# Side-chain swaps in a minibinder for F-box protein PP2-B10

The surface this binder covers on PP2-B10, an F-box protein from lamiids, is made mostly of loops. They present aromatic rings, aliphatic side chains and backbone groups available for hydrogen bonding. The binder is a helical miniprotein of 63 residues.

Target sequence: MVSARELVISWGDTPHYWAWSSNPDSRFSEVANLRFVCWLDMRGKIETRLLSERTKYVAYLVFKLAGGYYGLETANAFVRFIDCESNDEAEERASVVSLSVQGPDENQSKRRVDGWMEIEMGNFFNNAGEDGDVEARLMEIRRLLAKGGLIVQGMEFRPE

Starting binder: SEAEKQRILAEITKAKSVVRDKILLVKRLKAAGNTPELDQAEKDLMDTLEILMDAYFKVFFSN

A model of the two together, with the target as the first chain:
Amino acid sequence: MVSARELVISWGDTPHYWAWSSNPDSRFSEVANLRFVCWLDMRGKIETRLLSERTKYVAYLVFKLAGGYYGLETANAFVRFIDCESNDEAEERASVVSLSVQGPDENQSKRRVDGWMEIEMGNFFNNAGEDGDVEARLMEIRRLLAKGGLIVQGMEFRPE
Amino acid sequence: SEAEKQRILAEITKAKSVVRDKILLVKRLKAAGNTPELDQAEKDLMDTLEILMDAYFKVFFSN
């Protein structure tokens, strides 16, 4: 899992917008707590040469919702090979997902056995690592409306 | 006050419009491959977003 501290989070180091805390339920020392933004943008990267060959991987955001969360009904998510596809190209095909609606659909959040939630961000096929690094991105940058109450553990890339 | 809240809501509306214009400018400059102007446009976008977020903050705490 790519921890929240390893993610690139817009304003992630600005305490007015994001706070960092220890959580004993997390595998990592710190989780990111969204206080308030109108521009939600988080990116995680992995090296595919470290992954299993000829294997499909699915990327997930692992998170919780604090009491009183707001503005998290929709977001866009994608996965791309950084050297093969631009951010703009990937954004045009991005999935619409919901952080706040639980359900059976791929675009809905699901409860994990550890009590955290997860939402599918996208998938990719790793042949032998020749396509380079992968970026998973979750963003809500269109509505320009206030958002808060997201608690991020990290991004998990699982073989399918 | 109600008058101050309405002024801040007007600021939010104006800042959203400016943010949208700057998003379009950034997209145009990325398509053109123009690095120095792109860097400045991205800074301007982030600065405008902070103005918008400050205005939202004032509304939340304007009671």
């Amino acid at each position: 899992m790519v921890s929240a501290r390893e993610l690139v989070i817009s304003w992630g180091d600005t305490p007015h917008y994001w706070a960092w805390s220890s959580n004993p339920d997390s595998r990592f020392s710190e989780v990111a707590n969204l206080r308030f933004v109108c521009w939600l943008d988080m990116r995680g990267k992995i090296e595919t040469r470290l992954l299993s060959e000829r294997t499909k991987y699915v990327a997930y955001l692992v998170f919780k919702l604090a009491g009183g969360y707001y503005g998290l009904e929709t977001a866009n998510a994608f996965v791309r090979f950084i050297d093969c596809e631009s951010n703009d190209e990937a954004e045009e095909r991005a999935s619409v997902v919901s952080l706040s609606v639980q359900g059976p659909d791929e675009n809905q959040s699901k409860r994990r056995v550890d009590g955290w939630m997860e939402i599918e961000m996208g998938n990719f096929f790793n042949n032998a690592g020749e396509d380079g690094d992968v970026e998973a991105r979750l963003m809500e940058i269109r509505r320009l409306l206030a958002k808060g109450g997201l608690i991020v553990q990290g991004m998990e890339f699982r073989p399918e | 006050s109600e008058a101050e809240k309405q002024r801040i809501l007007a600021e939010i509306t104006k800042a959203k419009s400016v943010v949208r214009d700057k998003i379009l400018l950034v997209k145009r400059l990325k398509a053109a491959g123009n690095t120095p102007e792109l860097d400045q446009a991205e800074k301007d976008l982030m600065d405008t977003l902070e103005i918008l977020m400050d205005a939202y903050f004032k509304v939340f705490f304007s009671n």

At the start, the binder's first helix lies against target W39 and L144, while its second crosses a patch formed by target W11, Y17 and F36 through W39. All structures and outcomes here are computed predictions, unverified by measurement. Each variant is made from the running best, initially the starting binder, and compared with it.

## A3E and M53Q

Do A3E and M53Q affect how the binder binds the target?

Prediction: They seem to; modelled binding weakens.

Binder M53, on the second helix, nestles among target W11, Y17, F36, V37 and C38. Glutamine adds hydrogen bonds to the backbone of target C38 and W39 but loses W11, and binder K30 loses its salt bridge to target D88. Burying a polar amide may cost more than its bonds repay, though A3E, away from the interface, could also contribute. Neither swap is kept.

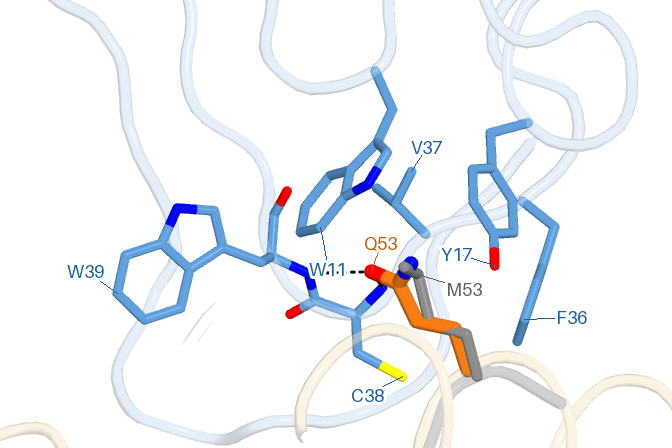
M53Q beside target W11, Y17 and F36 through W39, with the old side chain gray, the new one orange and target residues blue. In every panel, a dashed line is a polar contact in that particular model; the text counts only contacts that most of the models share.

## M46F and F57R

What consequence do M46F and F57R have for binding?

Prediction: Binding is expected to become stronger.

On the second helix, binder F57 only grazes target F36, whereas R57 hydrogen-bonds to target Y17. Binder F46 actually touches less than methionine did, but neighboring L45 now meets target W39. Binder E50 also bonds to Y17, and the salt bridge from binder K30 to target D88 gives way to one from K27 to target E91. The new polar contacts may explain the gain, though neither swap is tested alone. Both enter the running best.

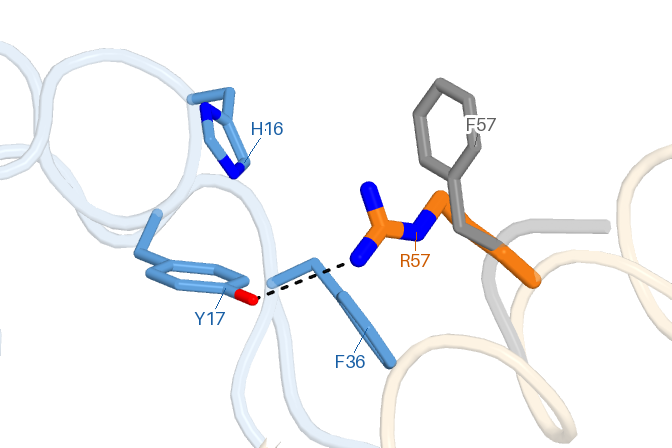
F57R with target H16, Y17 and F36.

## M53Q and F60W

Does the M53Q and F60W variant weaken or strengthen the association?

Prediction: It weakens the computed association.

This time binder Q53 keeps all of methionine's neighbors and adds hydrogen bonds to target Y17 and the C38 and W39 backbone. Near the second helix's end, W60 loses phenylalanine's contact with target A146, while binder R20 releases the backbone of target R142. Extra hydrogen bonds evidently do not guarantee a better design, and the running best stands.

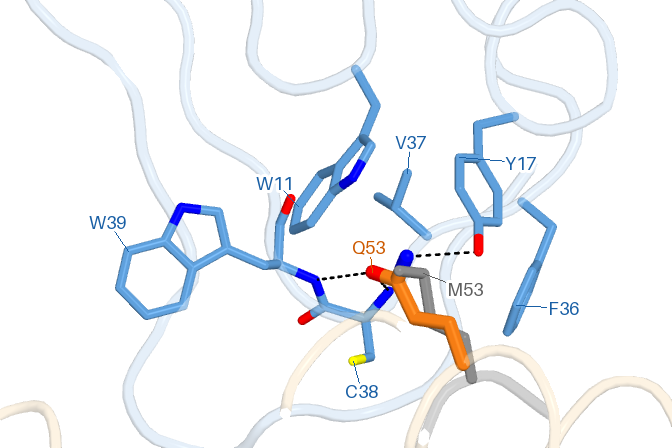
M53Q among target W11, Y17 and F36 through W39.

## E50Q and F60W

What is the net effect on binding of E50Q with F60W?

Prediction: A net loss in modelled binding.

Binder E50, midway along the second helix, hydrogen-bonds to target Y17; neutral glutamine instead rests against target W11. A carboxylate is generally the better hydrogen-bond acceptor, which may matter here. However, binder W60 again loses target A146, so either swap could be responsible. Both are dropped.

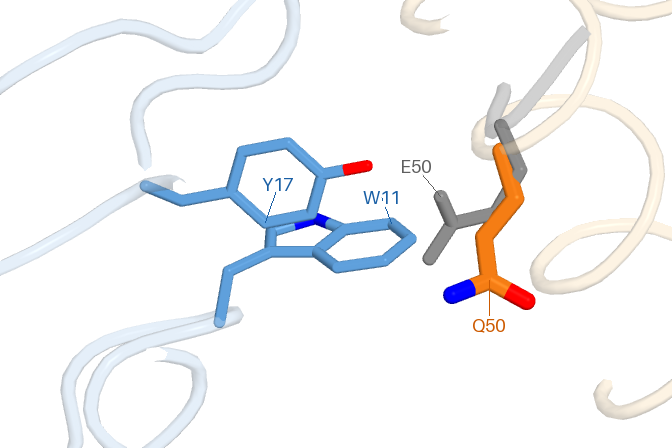
E50Q with target W11 and Y17.

## L49Q and Y56F

Do L49Q and Y56F change how well the binder holds the target?

Prediction: They seem to; binding is expected to weaken greatly.

In the running best, binder L49 lies against target W11 and W39, while Y56 contacts target F36, C38, L145 and A146 and hydrogen-bonds to the L144 backbone. The variant cannot be placed reliably, so its contacts are unknown. Putting an amide against the tryptophans and removing tyrosine's hydroxyl are both plausible costs. Neither swap stays.

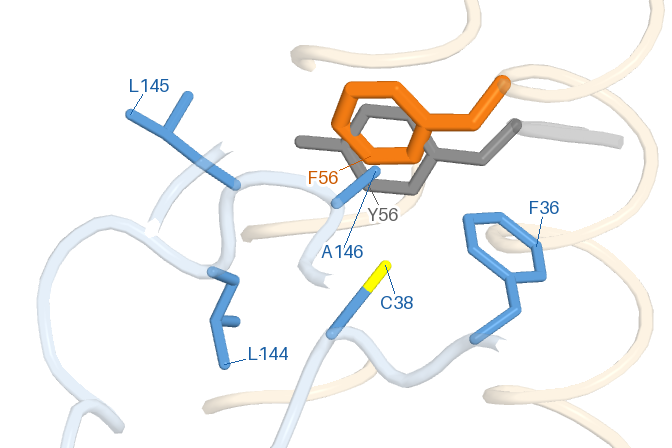
Y56F with target F36, C38 and L144 through A146.

## K27L and Y56Q

What do K27L and Y56Q do to binding?

Prediction: Computed binding becomes much weaker.

Binder K27, on the first helix, forms a salt bridge with target E91; leucine cannot, and merely brushes target W39. Binder Q56 keeps the bond to the target L144 backbone but loses the ring's nonpolar contacts, suggesting that this bond alone is insufficient. Binder E50 and F60 also lose target Y17 and A146, respectively. The variant is set aside.

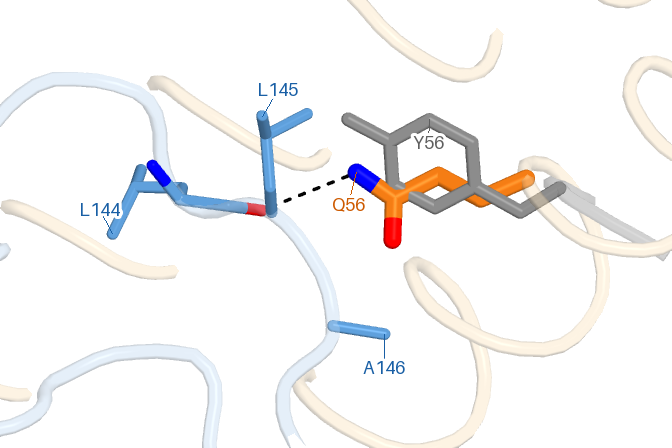
Y56Q near target L144, L145 and A146, with the old binder laid onto the new pose.

## K16M and S17N

Do K16M and S17N loosen or tighten the association?

Prediction: They tighten the modelled association considerably.

On the first helix, binder K16 touches target L144 and bonds to the R143 backbone. Methionine gives up that bond but reaches both C38 and L144, a nonpolar spot that probably suits an uncharged chain. Binder N17 only skims L144.

Meanwhile, binder R20 settles against target W39 and L144 and bonds to the I141 backbone. These gains apparently outweigh the loss of contacts from binder V19 and L45 and of the K27 salt bridge. Both swaps are carried forward and share the credit.

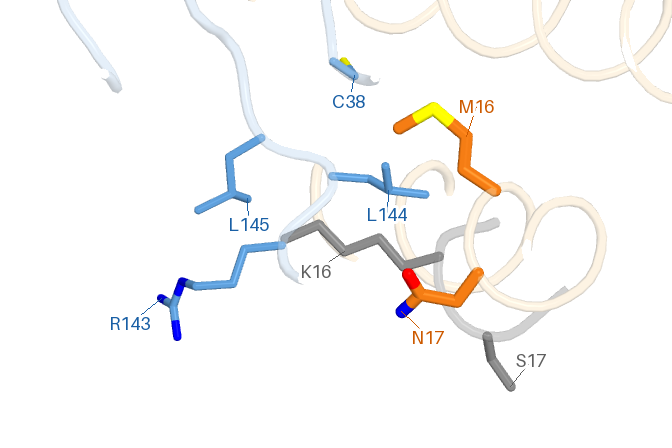
K16M and S17N with target C38, R143, L144 and L145.

## F60S and F61M

What is the net effect when the running best receives F60S and F61M?

Prediction: A large net loss in expected binding.

At the end of the second helix, binder F60 covers target Y70 and A146, and F61 meets target F36. Neither replacement keeps a lasting contact. The binder shifts, and its Y56 leaves target C38. The rings may help hold this end in place, and the running best retains them.

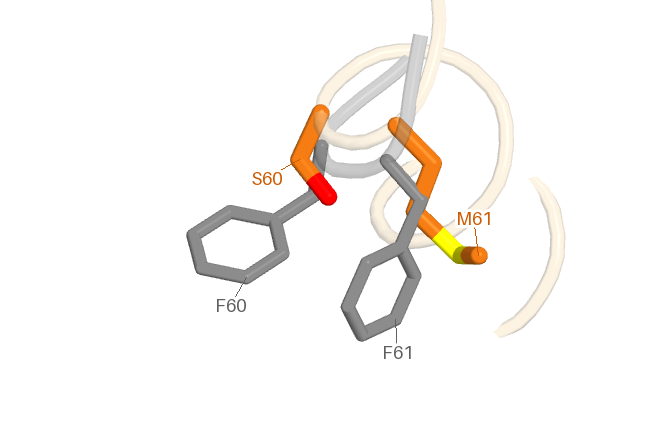
F60S and F61M, with the old binder laid onto the new pose and no target residue close enough to draw.

## T13W and L24I

Do T13W and L24I affect binding?

Prediction: They appear to; computed binding falls sharply.

Both sit on the first helix, where binder T13 has no persistent partner and L24 only brushes target W39 and I141. No dependable arrangement emerges for the variant, and the earlier contacts do not explain so large a loss. The swaps are discarded.

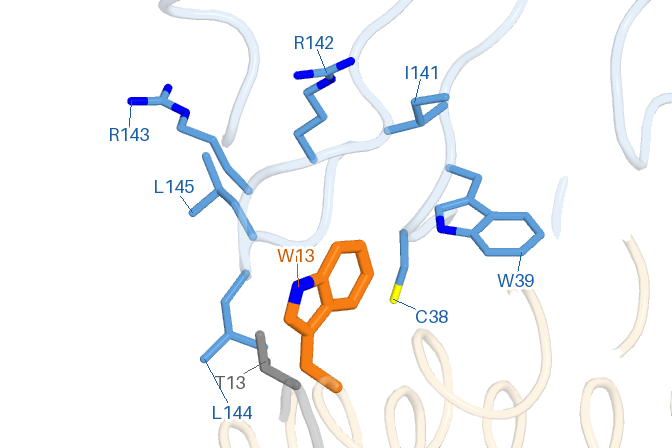
T13W with target C38, W39 and I141 through L145.

## I23T and F61I

What consequence follows from I23T and F61I?

Prediction: Binding is expected to become far weaker.

Binder I23, on the first helix, leans on target W39, and binder F61 on target F36. Threonine is smaller and more polar than isoleucine, while isoleucine lacks phenylalanine's flat face. Both could cover the target's rings less well, although the variant's placement is too uncertain to tell. The running best is unchanged.

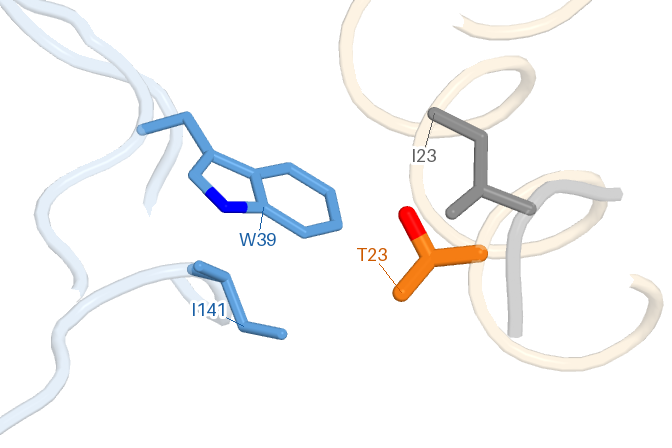
I23T near target W39 and I141, with the variant laid onto the earlier design's pose.

## R28H and R57P

Does the R28H and R57P variant weaken or strengthen the association?

Prediction: It weakens the modelled association.

Binder R28, on the first helix, forms a salt bridge with target D88 that histidine loses. P57 still touches target F36, but proline tends to disrupt helices, which may be why binder F60 and F61 lose their contacts. A new bond from binder D54 to target H16 apparently does not compensate. Neither swap is kept.

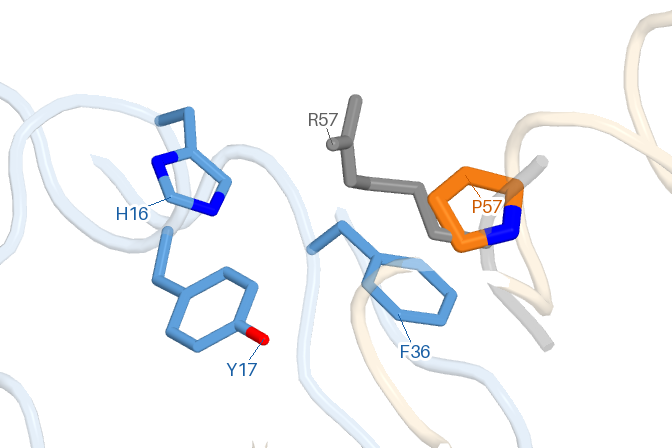
R57P with target H16, Y17 and F36.

## M53V and R57Y

What is the net result of M53V with R57Y?

Prediction: A large net loss in computed binding.

Binder V53 leaves methionine's aromatic pocket and touches target L144 as the binder shifts. Y57 loses arginine's contact with target F36, and binder E50 parts from target W11. Short, branched valine probably cannot match methionine's reach, though R57Y may share the blame. Both swaps are dropped.

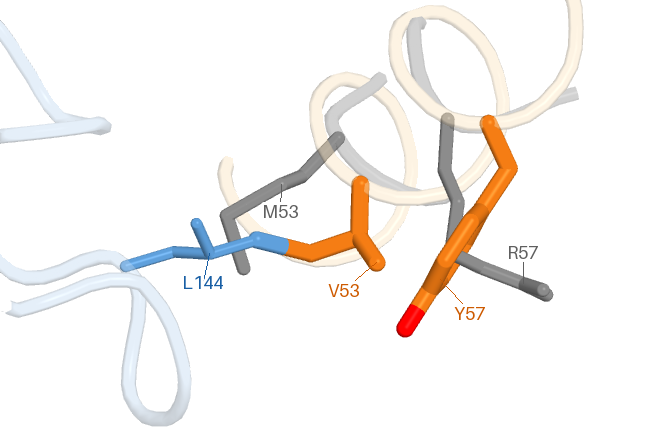
M53V and R57Y with target L144, the old binder laid onto the new pose.

## R20I and I23M

Do R20I and I23M alter how the binder binds?

Prediction: They seem to; modelled binding weakens greatly.

Binder R20 does double duty, lying along target W39 and L144 while hydrogen-bonding to the I141 and R142 backbone. An isoleucine side chain cannot make those bonds, and methionine at binder position 23 may fit W39 differently. Without a trustworthy structure for the variant, these remain inferences. The running best stands.

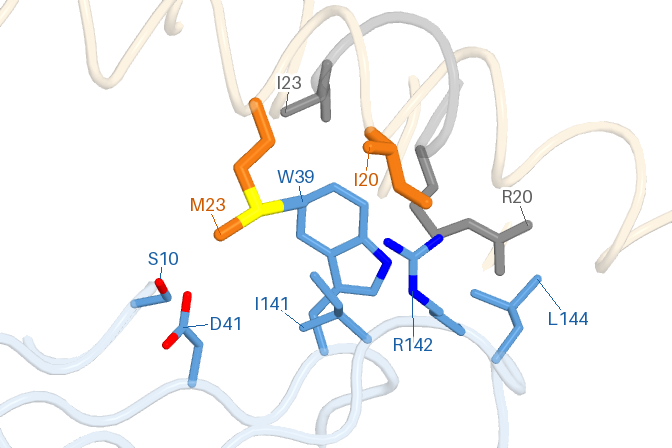
R20I and I23M with target residues including W39, I141, R142 and L144.

## R20L and F61M

What happens to binding with R20L and F61M?

Prediction: It is expected to become much weaker.

Binder L20 still meets target W39 and L144, and M61 still meets target F36. Arginine's backbone hydrogen bonds disappear, as does the bridge from binder R28 to target D88, although binder R57 gains target Y17. This suggests that nonpolar contact alone is insufficient at position 20, but F61M could also contribute. Neither swap stays.

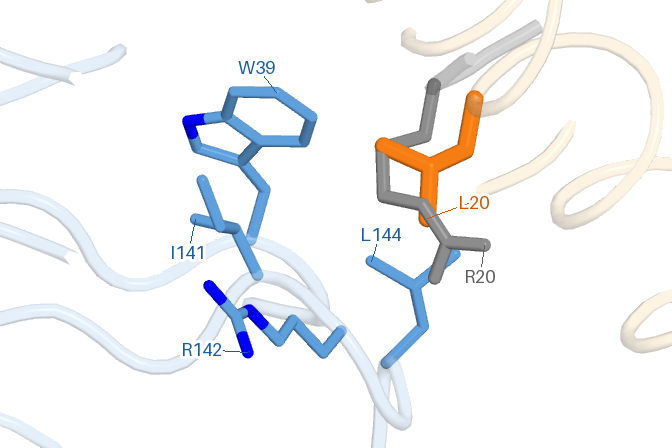
R20L with target W39, I141, R142 and L144.

## M53V and F60L

Do M53V and F60L strengthen or weaken the association?

Prediction: They weaken the computed association severely.

Binder V53 keeps target Y17 and F36 but loses W11, V37 and C38, again consistent with too short a side chain. Binder L60 leaves target Y70 and A146 and only grazes F36, while binder Y56 loses C38. Remaining hydrophobic seems not to be enough when shape changes. The variant is set aside.

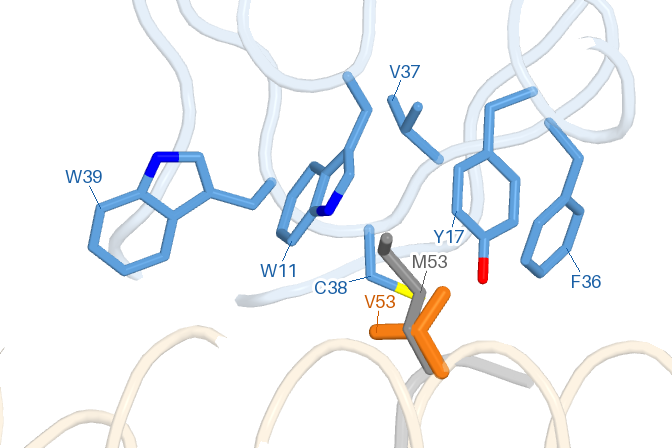
M53V among target W11, Y17 and F36 through W39.

## Y56W and R57N

What is the net effect of giving the running best Y56W and R57N?

Prediction: No clear net effect on modelled binding.

Binder W56 keeps target F36 and trades C38 for A146, and N57 still touches F36. Binder D54 gains contacts with target H16 and Y17, while binder F60 and F61 lose their partners. Gains and losses may roughly cancel, and the running best stays.

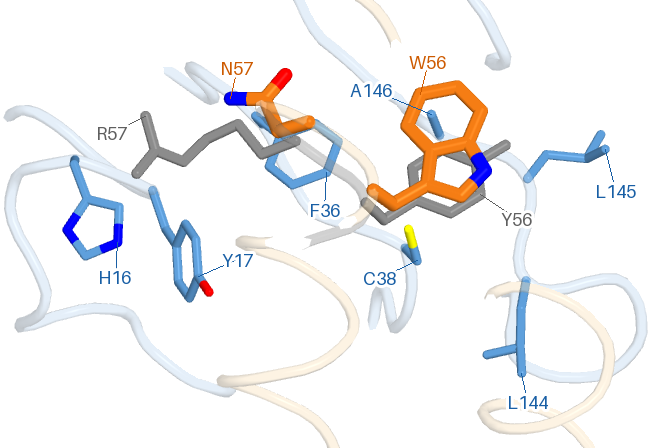
Y56W and R57N with target residues including H16, Y17, F36, C38 and A146.

## The overall design and the target's preferences

The best design carries K16M, S17N, M46F and F57R. It is predicted to bind far better than the start, with a confidently modelled interface.

Final binder: SEAEKQRILAEITKAMNVVRDKILLVKRLKAAGNTPELDQAEKDLFDTLEILMDAYRKVFFSN

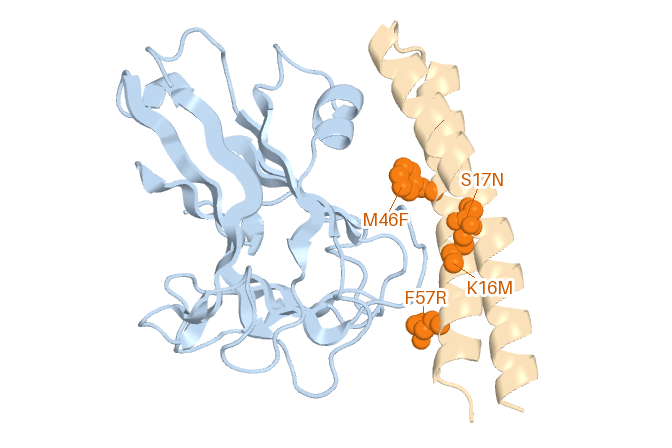
The whole final complex, with the target pale blue, the binder pale orange and side chains that differ from the start as orange spheres.

Because the swaps come in pairs, preferences at single positions are inferences. On the binder's first helix, the predictions favor methionine at 16 against target C38 and L144, isoleucine at 23 against W39, and arginine at 20, which combines nonpolar contact with bonds to the target's I141 and R142 backbone. Binder R28 supplies a positive charge opposite target D88.

On the second helix, they favor hydrophobic F46 and L49 over target W11 and W39, a hydrogen-bonding glutamate at 50, and long, flexible M53 in the aromatic pocket. Rings at binder positions 56, 60 and 61 cover target F36, C38, Y70 and A146. There is some latitude here, since tryptophan at 56 with asparagine at 57 fares about as well.

The predictions argue against polar or short side chains at 53, purely aliphatic ones at 20, proline within the second helix, and replacing the phenylalanines at 60 and 61. Overall, they favor well-fitted nonpolar cover for the target's rings, supported by hydrogen bonds to its loops.